The target is a PIN domain nuclease from a toxin-antitoxin system of Granulicella.

Target sequence: MKLLLDSNVLYWSVFDREKLTAKVRELLEADQNELFVSRASLWELSAKASRGGLAMPDSSIRFLLGRVEEIGITTLPIEMSYILKSETLPYHHSDPFDRLIVAQALEEGLTILTSDSDIPRYDAPVIWR

Starting nanobody, numbered sequentially along the chain: QVQLVESGGGLVQAGGSLRLSCAASGATFSRLHMTWFRQAPGKEREFVAAVLSGPGRTTYLPSVKGRFTISRDNAKNTVYLQMSSLKPEDTAVYYCGGQEENIFFEPENMKYWGQGTQVTVSS

All structures and outcomes here are computed predictions, and none has been measured in the laboratory.

## Serine at 103

Q: The binder's I103, in CDR3, rests against the target's N8, Y11, W12 and L54. Does I to S at position 103 make a better binder than the parent sequence, the best design so far?

A: No, it is predicted to be a far poorer binder, and the edit is dropped. The variant cannot be placed reliably on the target. Serine is probably too small and polar for this largely hydrophobic patch.

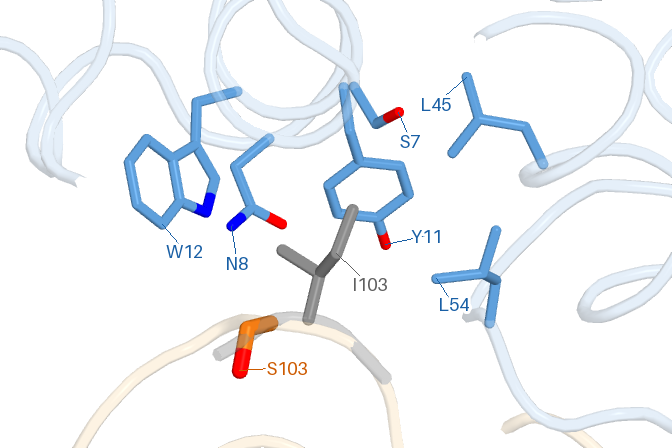
I to S at position 103 beside target N8, Y11, W12 and L54, with the old side chain gray, the new one orange and target residues blue. In every panel, a dashed line is a polar contact in that particular model; only those that persist from model to model count as bonds in the text.

## Tyrosine at 103

Q: Does I to Y at position 103, at the same patch, hurt or help?

A: It hurts predicted binding badly, so I103 stays. Again no dependable binding mode emerges. With both a smaller and a larger side chain faring poorly, the site seems to need isoleucine's compact, nonpolar shape.

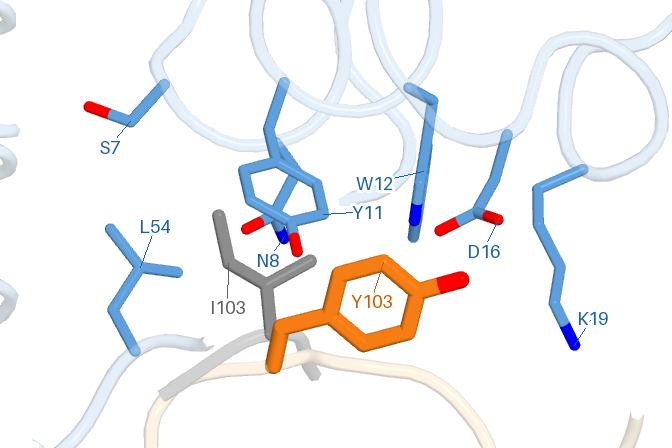
I to Y at position 103, overlaid on the parent's pose, near target N8, Y11, W12 and L54.

## Arginine at 106

Q: The binder's E106, in CDR3, forms salt bridges with target K48 and R51. Does E to R at position 106 improve binding?

A: No, the variant is expected to bind much worse and is set aside. Its position on the target is uncertain. Arginine brings a positive charge toward two positive residues, likely turning attraction into repulsion.

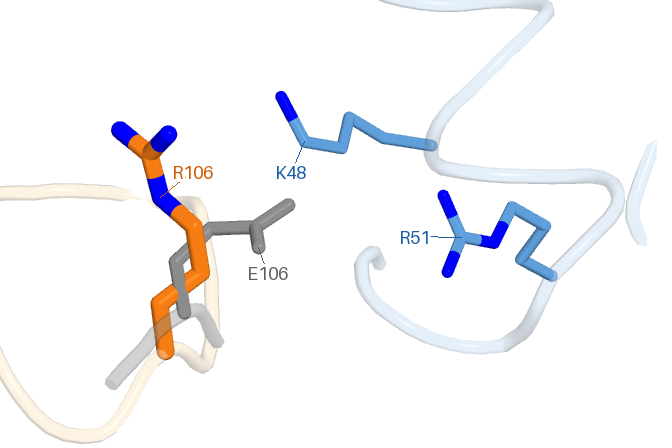
E to R at position 106, with target K48 and R51.

## Leucines at 57 and 105

Q: In the binder, R57 of CDR2 pairs with target D16, while F105 of CDR3 lies against G53 and L54 and shares a backbone hydrogen bond with G53. What should we anticipate from R to L at position 57 with F to L at position 105?

A: Essentially no predicted change, and the parent sequence stands. L105 keeps the same contacts, including the hydrogen bond, which needs no particular side chain. L57 trades the salt bridge for contact with target F15 and A55. Elsewhere, binder L52 and P55 reach target Y11 and D16, while binder T59 and P62 no longer nestle against G52 and R51. Gains and losses may cancel.

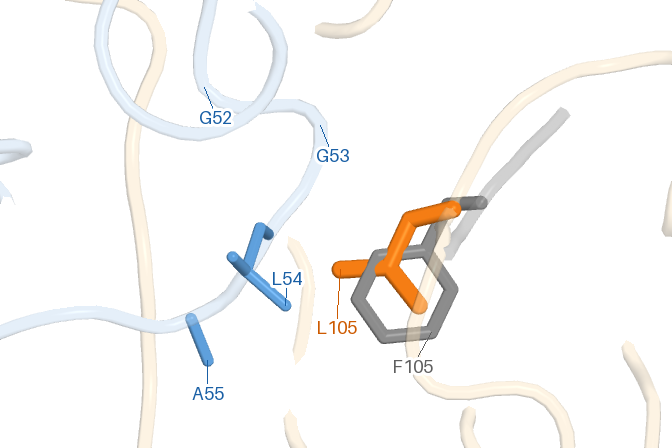
F to L at position 105, with target G52 through A55.

## Valine at 53, isoleucine at 104

Q: The binder's S53, in CDR2, grazes target K19, and its F104, in CDR3, sits among S7, E44, L45, K48 and L54. Would S to V at position 53 with F to I at position 104 bind better or worse?

A: Far worse, by prediction, and neither edit is kept. No trustworthy complex results. Losing the broad aromatic ring is a plausible cause, though the two edits cannot be separated.

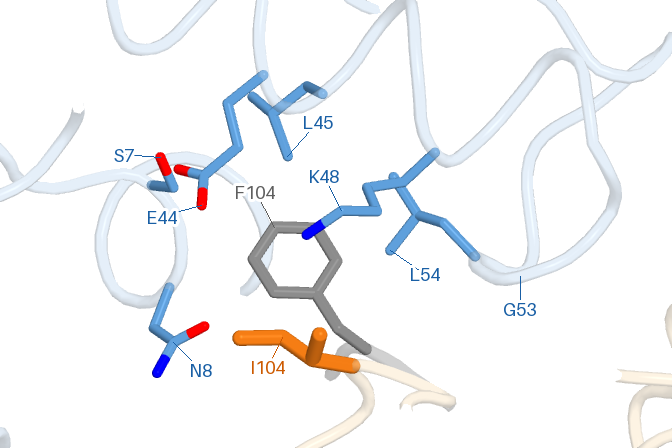
F to I at position 104, overlaid on the parent's pose, among target S7, E44, L45, K48 and L54.

## Tyrosine at 106

Q: Should we prioritize E to Y at position 106, replacing the binder's partner for target K48 and R51?

A: No, predicted binding falls, so E106 remains. This variant also lacks a well-defined placement. Neutral tyrosine costs less than positive arginine, which suggests that losing the negative charge hurts and reversing it hurts more.

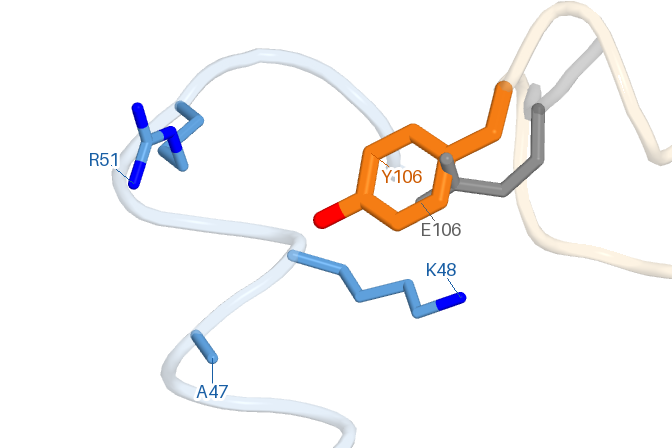
E to Y at position 106, near target A47, K48 and R51.

## Proline at 53, asparagine at 59

Q: The binder's S53 only brushes target K19, but T59, also in CDR2, hydrogen bonds to the backbone of G52 and touches L54 and A55. Does S to P at position 53 with T to N at position 59 give a better binder?

A: No, a poorer one is predicted, and both edits are discarded. The modelled arrangement is unreliable. Proline may distort CDR2, or asparagine may fit the target loop less snugly than threonine.

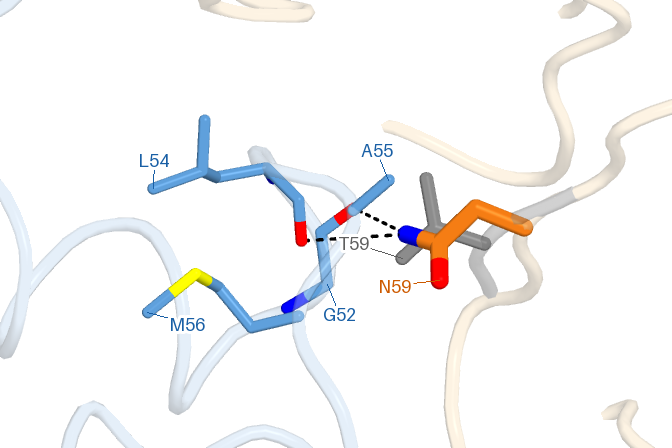
T to N at position 59, beside target G52, L54, A55 and M56.

## Isoleucine at 101, serine at 104

Q: In the binder's CDR3, E101 skims target W12, and F104 lies against S7, E44, L45, K48 and L54. Does E to I at position 101 with F to S at position 104 hurt or help?

A: It hurts greatly in the prediction, so the parent sequence is unchanged. No convincing placement is found. Serine would leave most of the ring's space empty, although the edit at 101 may share the blame.

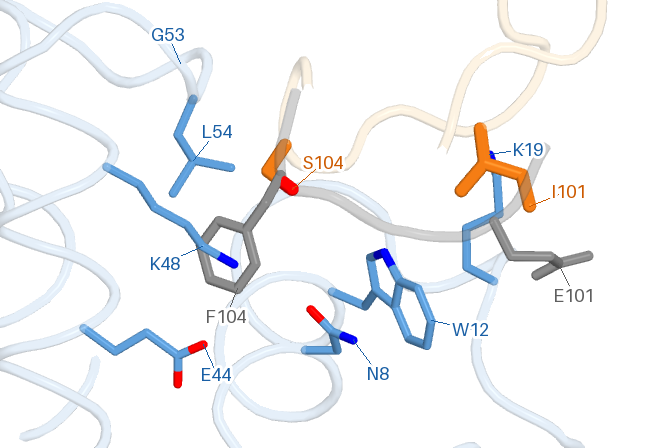
F to S at position 104 and E to I at position 101, with target W12, E44, K48 and L54.

## Aspartate at 31, tyrosine at 104

Q: The binder's R31, in CDR1, has no lasting target contact, unlike the well-surrounded F104. Does R to D at position 31 with F to Y at position 104 improve binding?

A: Yes, predicted binding goes up, and both edits enter the parent sequence. Y104 keeps target E44, L45, K48 and L54 but loses S7. D31 makes no steady contact, and binder R57 gains a hydrogen bond to target Y11. Tyrosine preserves the ring and adds a hydroxyl that may suit the charged neighbours, but either edit could account for the gain.

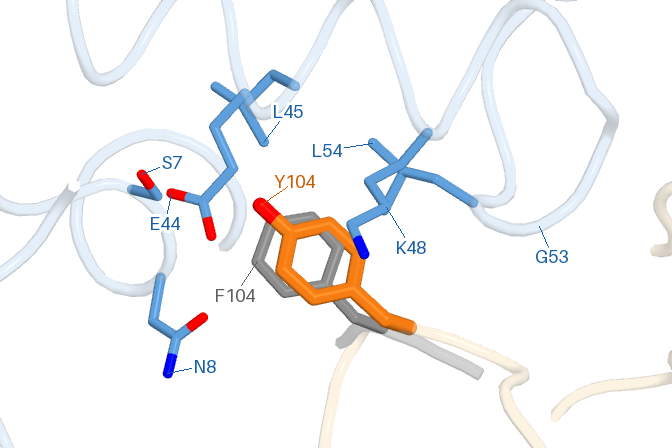
F to Y at position 104, among target S7, E44, L45, K48 and L54.

## Isoleucine at 57

Q: The binder's R57 now bonds to both Y11 and D16 of the target. What should we anticipate from R to I at position 57?

A: A predicted decline, so arginine stays. How this variant sits is unclear. Isoleucine can form neither the hydrogen bond nor the salt bridge, which probably explains the loss.

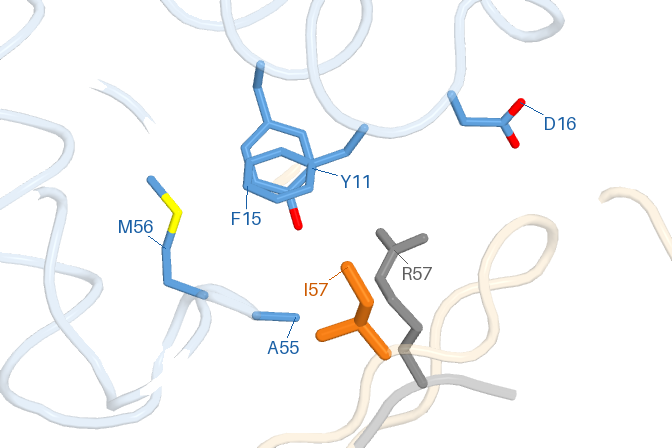
R to I at position 57, near target Y11, F15, D16 and A55.

## Tyrosine at 32

Q: The binder's L32, in CDR1, makes no steady contact with the target. Would L to Y at position 32 bind better or worse?

A: Better, according to the prediction, and Y32 is carried forward. It makes no steady contact either, and binder T59 loses some close contact with target G52 while keeping its hydrogen bond. The contacts do not explain the gain, though tyrosine might support the binding loops indirectly.

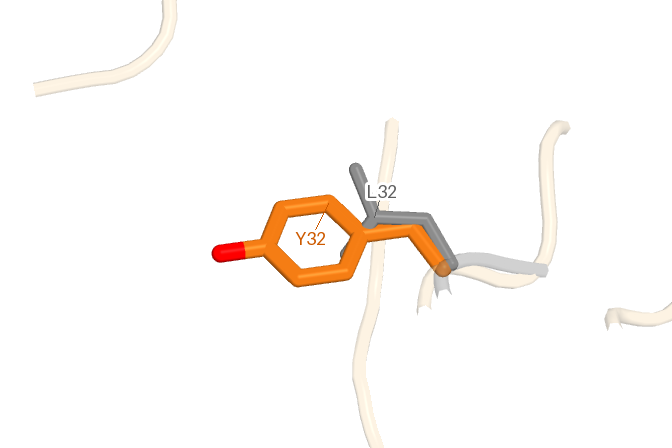
L to Y at position 32, with no target residue close enough to draw.

## Leucine at 57

Q: In this parent sequence, binder R57 pairs with target D16 and hydrogen bonds to Y11 and the backbone of F15. Should we prioritize R to L at position 57 on its own?

A: No, binding is expected to fall, and R57 is retained. L57 leans on target F15, A55 and M56. Binder H33, L52 and S53 gain contacts with W12, Y11 and K19, while F47 slips off G53 and E106 lies less closely against K48. The new contacts apparently cannot repay arginine's polar bonds. The earlier leucine variant broke even, but it also carried L105, and its parent had only the salt bridge here.

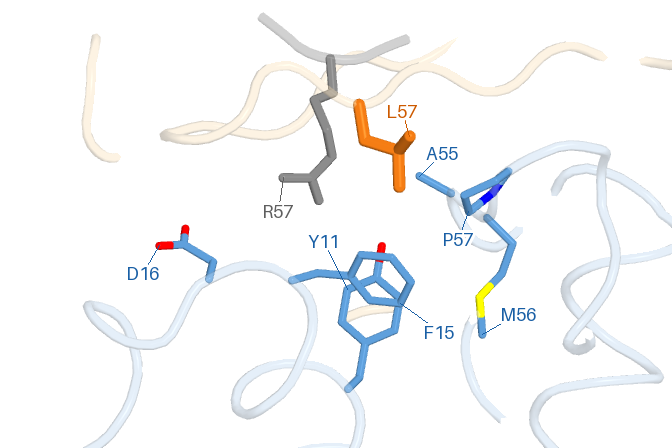
R to L at position 57, with target Y11, F15, D16, A55 and M56.

## Tyrosine at 59

Q: The binder's T59 hydrogen bonds to the target's G52 backbone and touches L54 and A55. Does T to Y at position 59 make a better binder?

A: No, a far poorer one is predicted, and the edit is dropped. The variant finds no reliable placement. The ring is probably too bulky this close to the target loop, and its hydroxyl too distant to replace threonine's.

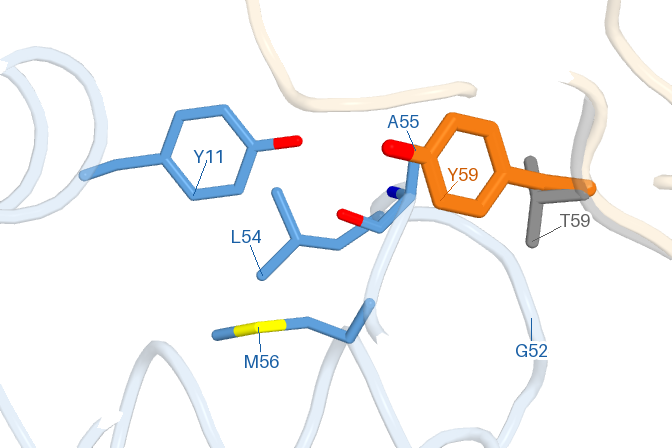
T to Y at position 59, overlaid on the parent's pose, near target Y11, G52, L54 and A55.

## Tyrosine at 105

Q: The binder's F105 lies against target G53 and L54, its backbone bonded to that of G53. Does F to Y at position 105 hurt or help?

A: It sharply hurts predicted binding, so F105 stays. The modelled complex is too uncertain to read. Since leucine kept these contacts in a paired edit, the site may accept nonpolar side chains yet lack room or a partner for a hydroxyl.

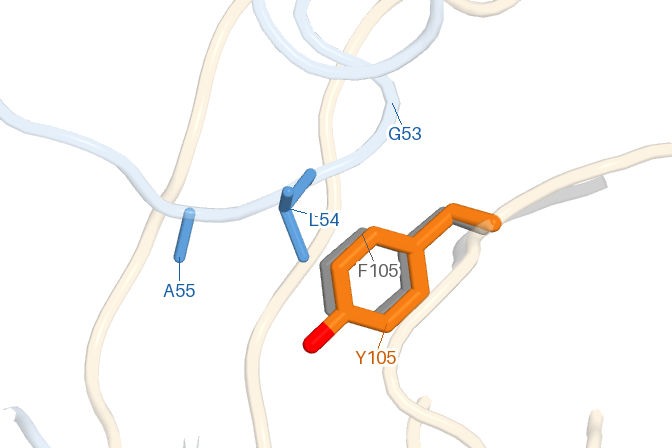
F to Y at position 105, beside target G53, L54 and A55.

## Threonine at 52

Q: The binder's L52, in CDR2, now only grazes target A55. Does L to T at position 52 improve binding?

A: Yes, predicted binding rises, and the edit is kept. T52 touches A55 just as lightly, but binder T59 regains close contact with target G52 and F105 reaches A55, while F47 loses G53. The smaller side chain may let its neighbours settle against the target loop.

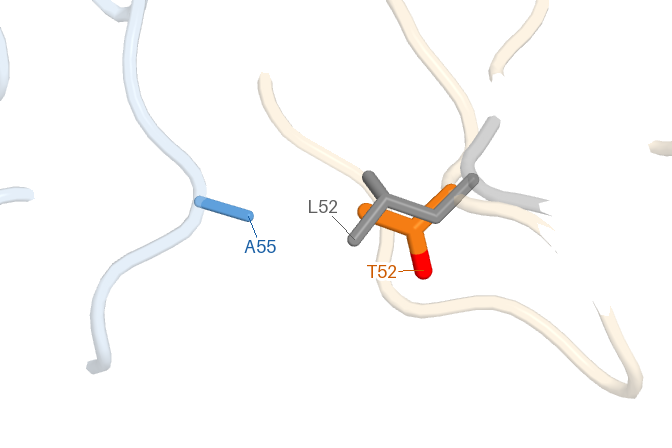
L to T at position 52, with target A55.

## What this target wants

The best design overall carries D31, Y32, T52 and Y104. It is predicted to bind far better than the starting nanobody, with moderate confidence in the modelled interface.

Final sequence: QVQLVESGGGLVQAGGSLRLSCAASGATFSDYHMTWFRQAPGKEREFVAAVTSGPGRTTYLPSVKGRFTISRDNAKNTVYLQMSSLKPEDTAVYYCGGQEENIYFEPENMKYWGQGTQVTVSS

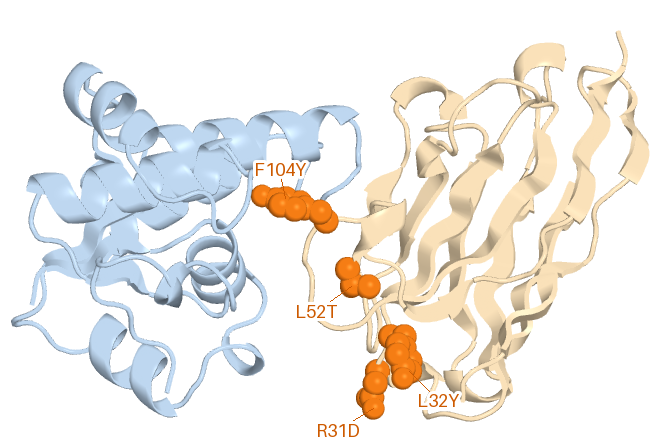
The final complex, with the target pale blue, the binder pale orange and the changed side chains as orange spheres.

The predictions favor a hydrophobic run in the binder's CDR3 that gathers around target L54. It has isoleucine at 103 against Y11 and W12, an aromatic ring at 104 against the helical E44, L45 and K48, and a nonpolar side chain at 105, whose backbone bonds to G53.

Around this run, they favor a negative charge at binder 106 for target K48, arginine at 57 for Y11 and D16, and compact threonine at 59 for the G52 backbone. The binder's framework residues F47 and P62 add contacts with target G52 and R51. At the margins, Y32 and T52 each help, apparently indirectly, while D31 and Y104 are supported only as a pair.

The predictions argue against serine or tyrosine at 103, tyrosine at 59 or 105, removing or reversing the charge at 106, and a lone nonpolar replacement at 57. Losing the ring at 104 also looks costly, though it is seen only alongside other edits.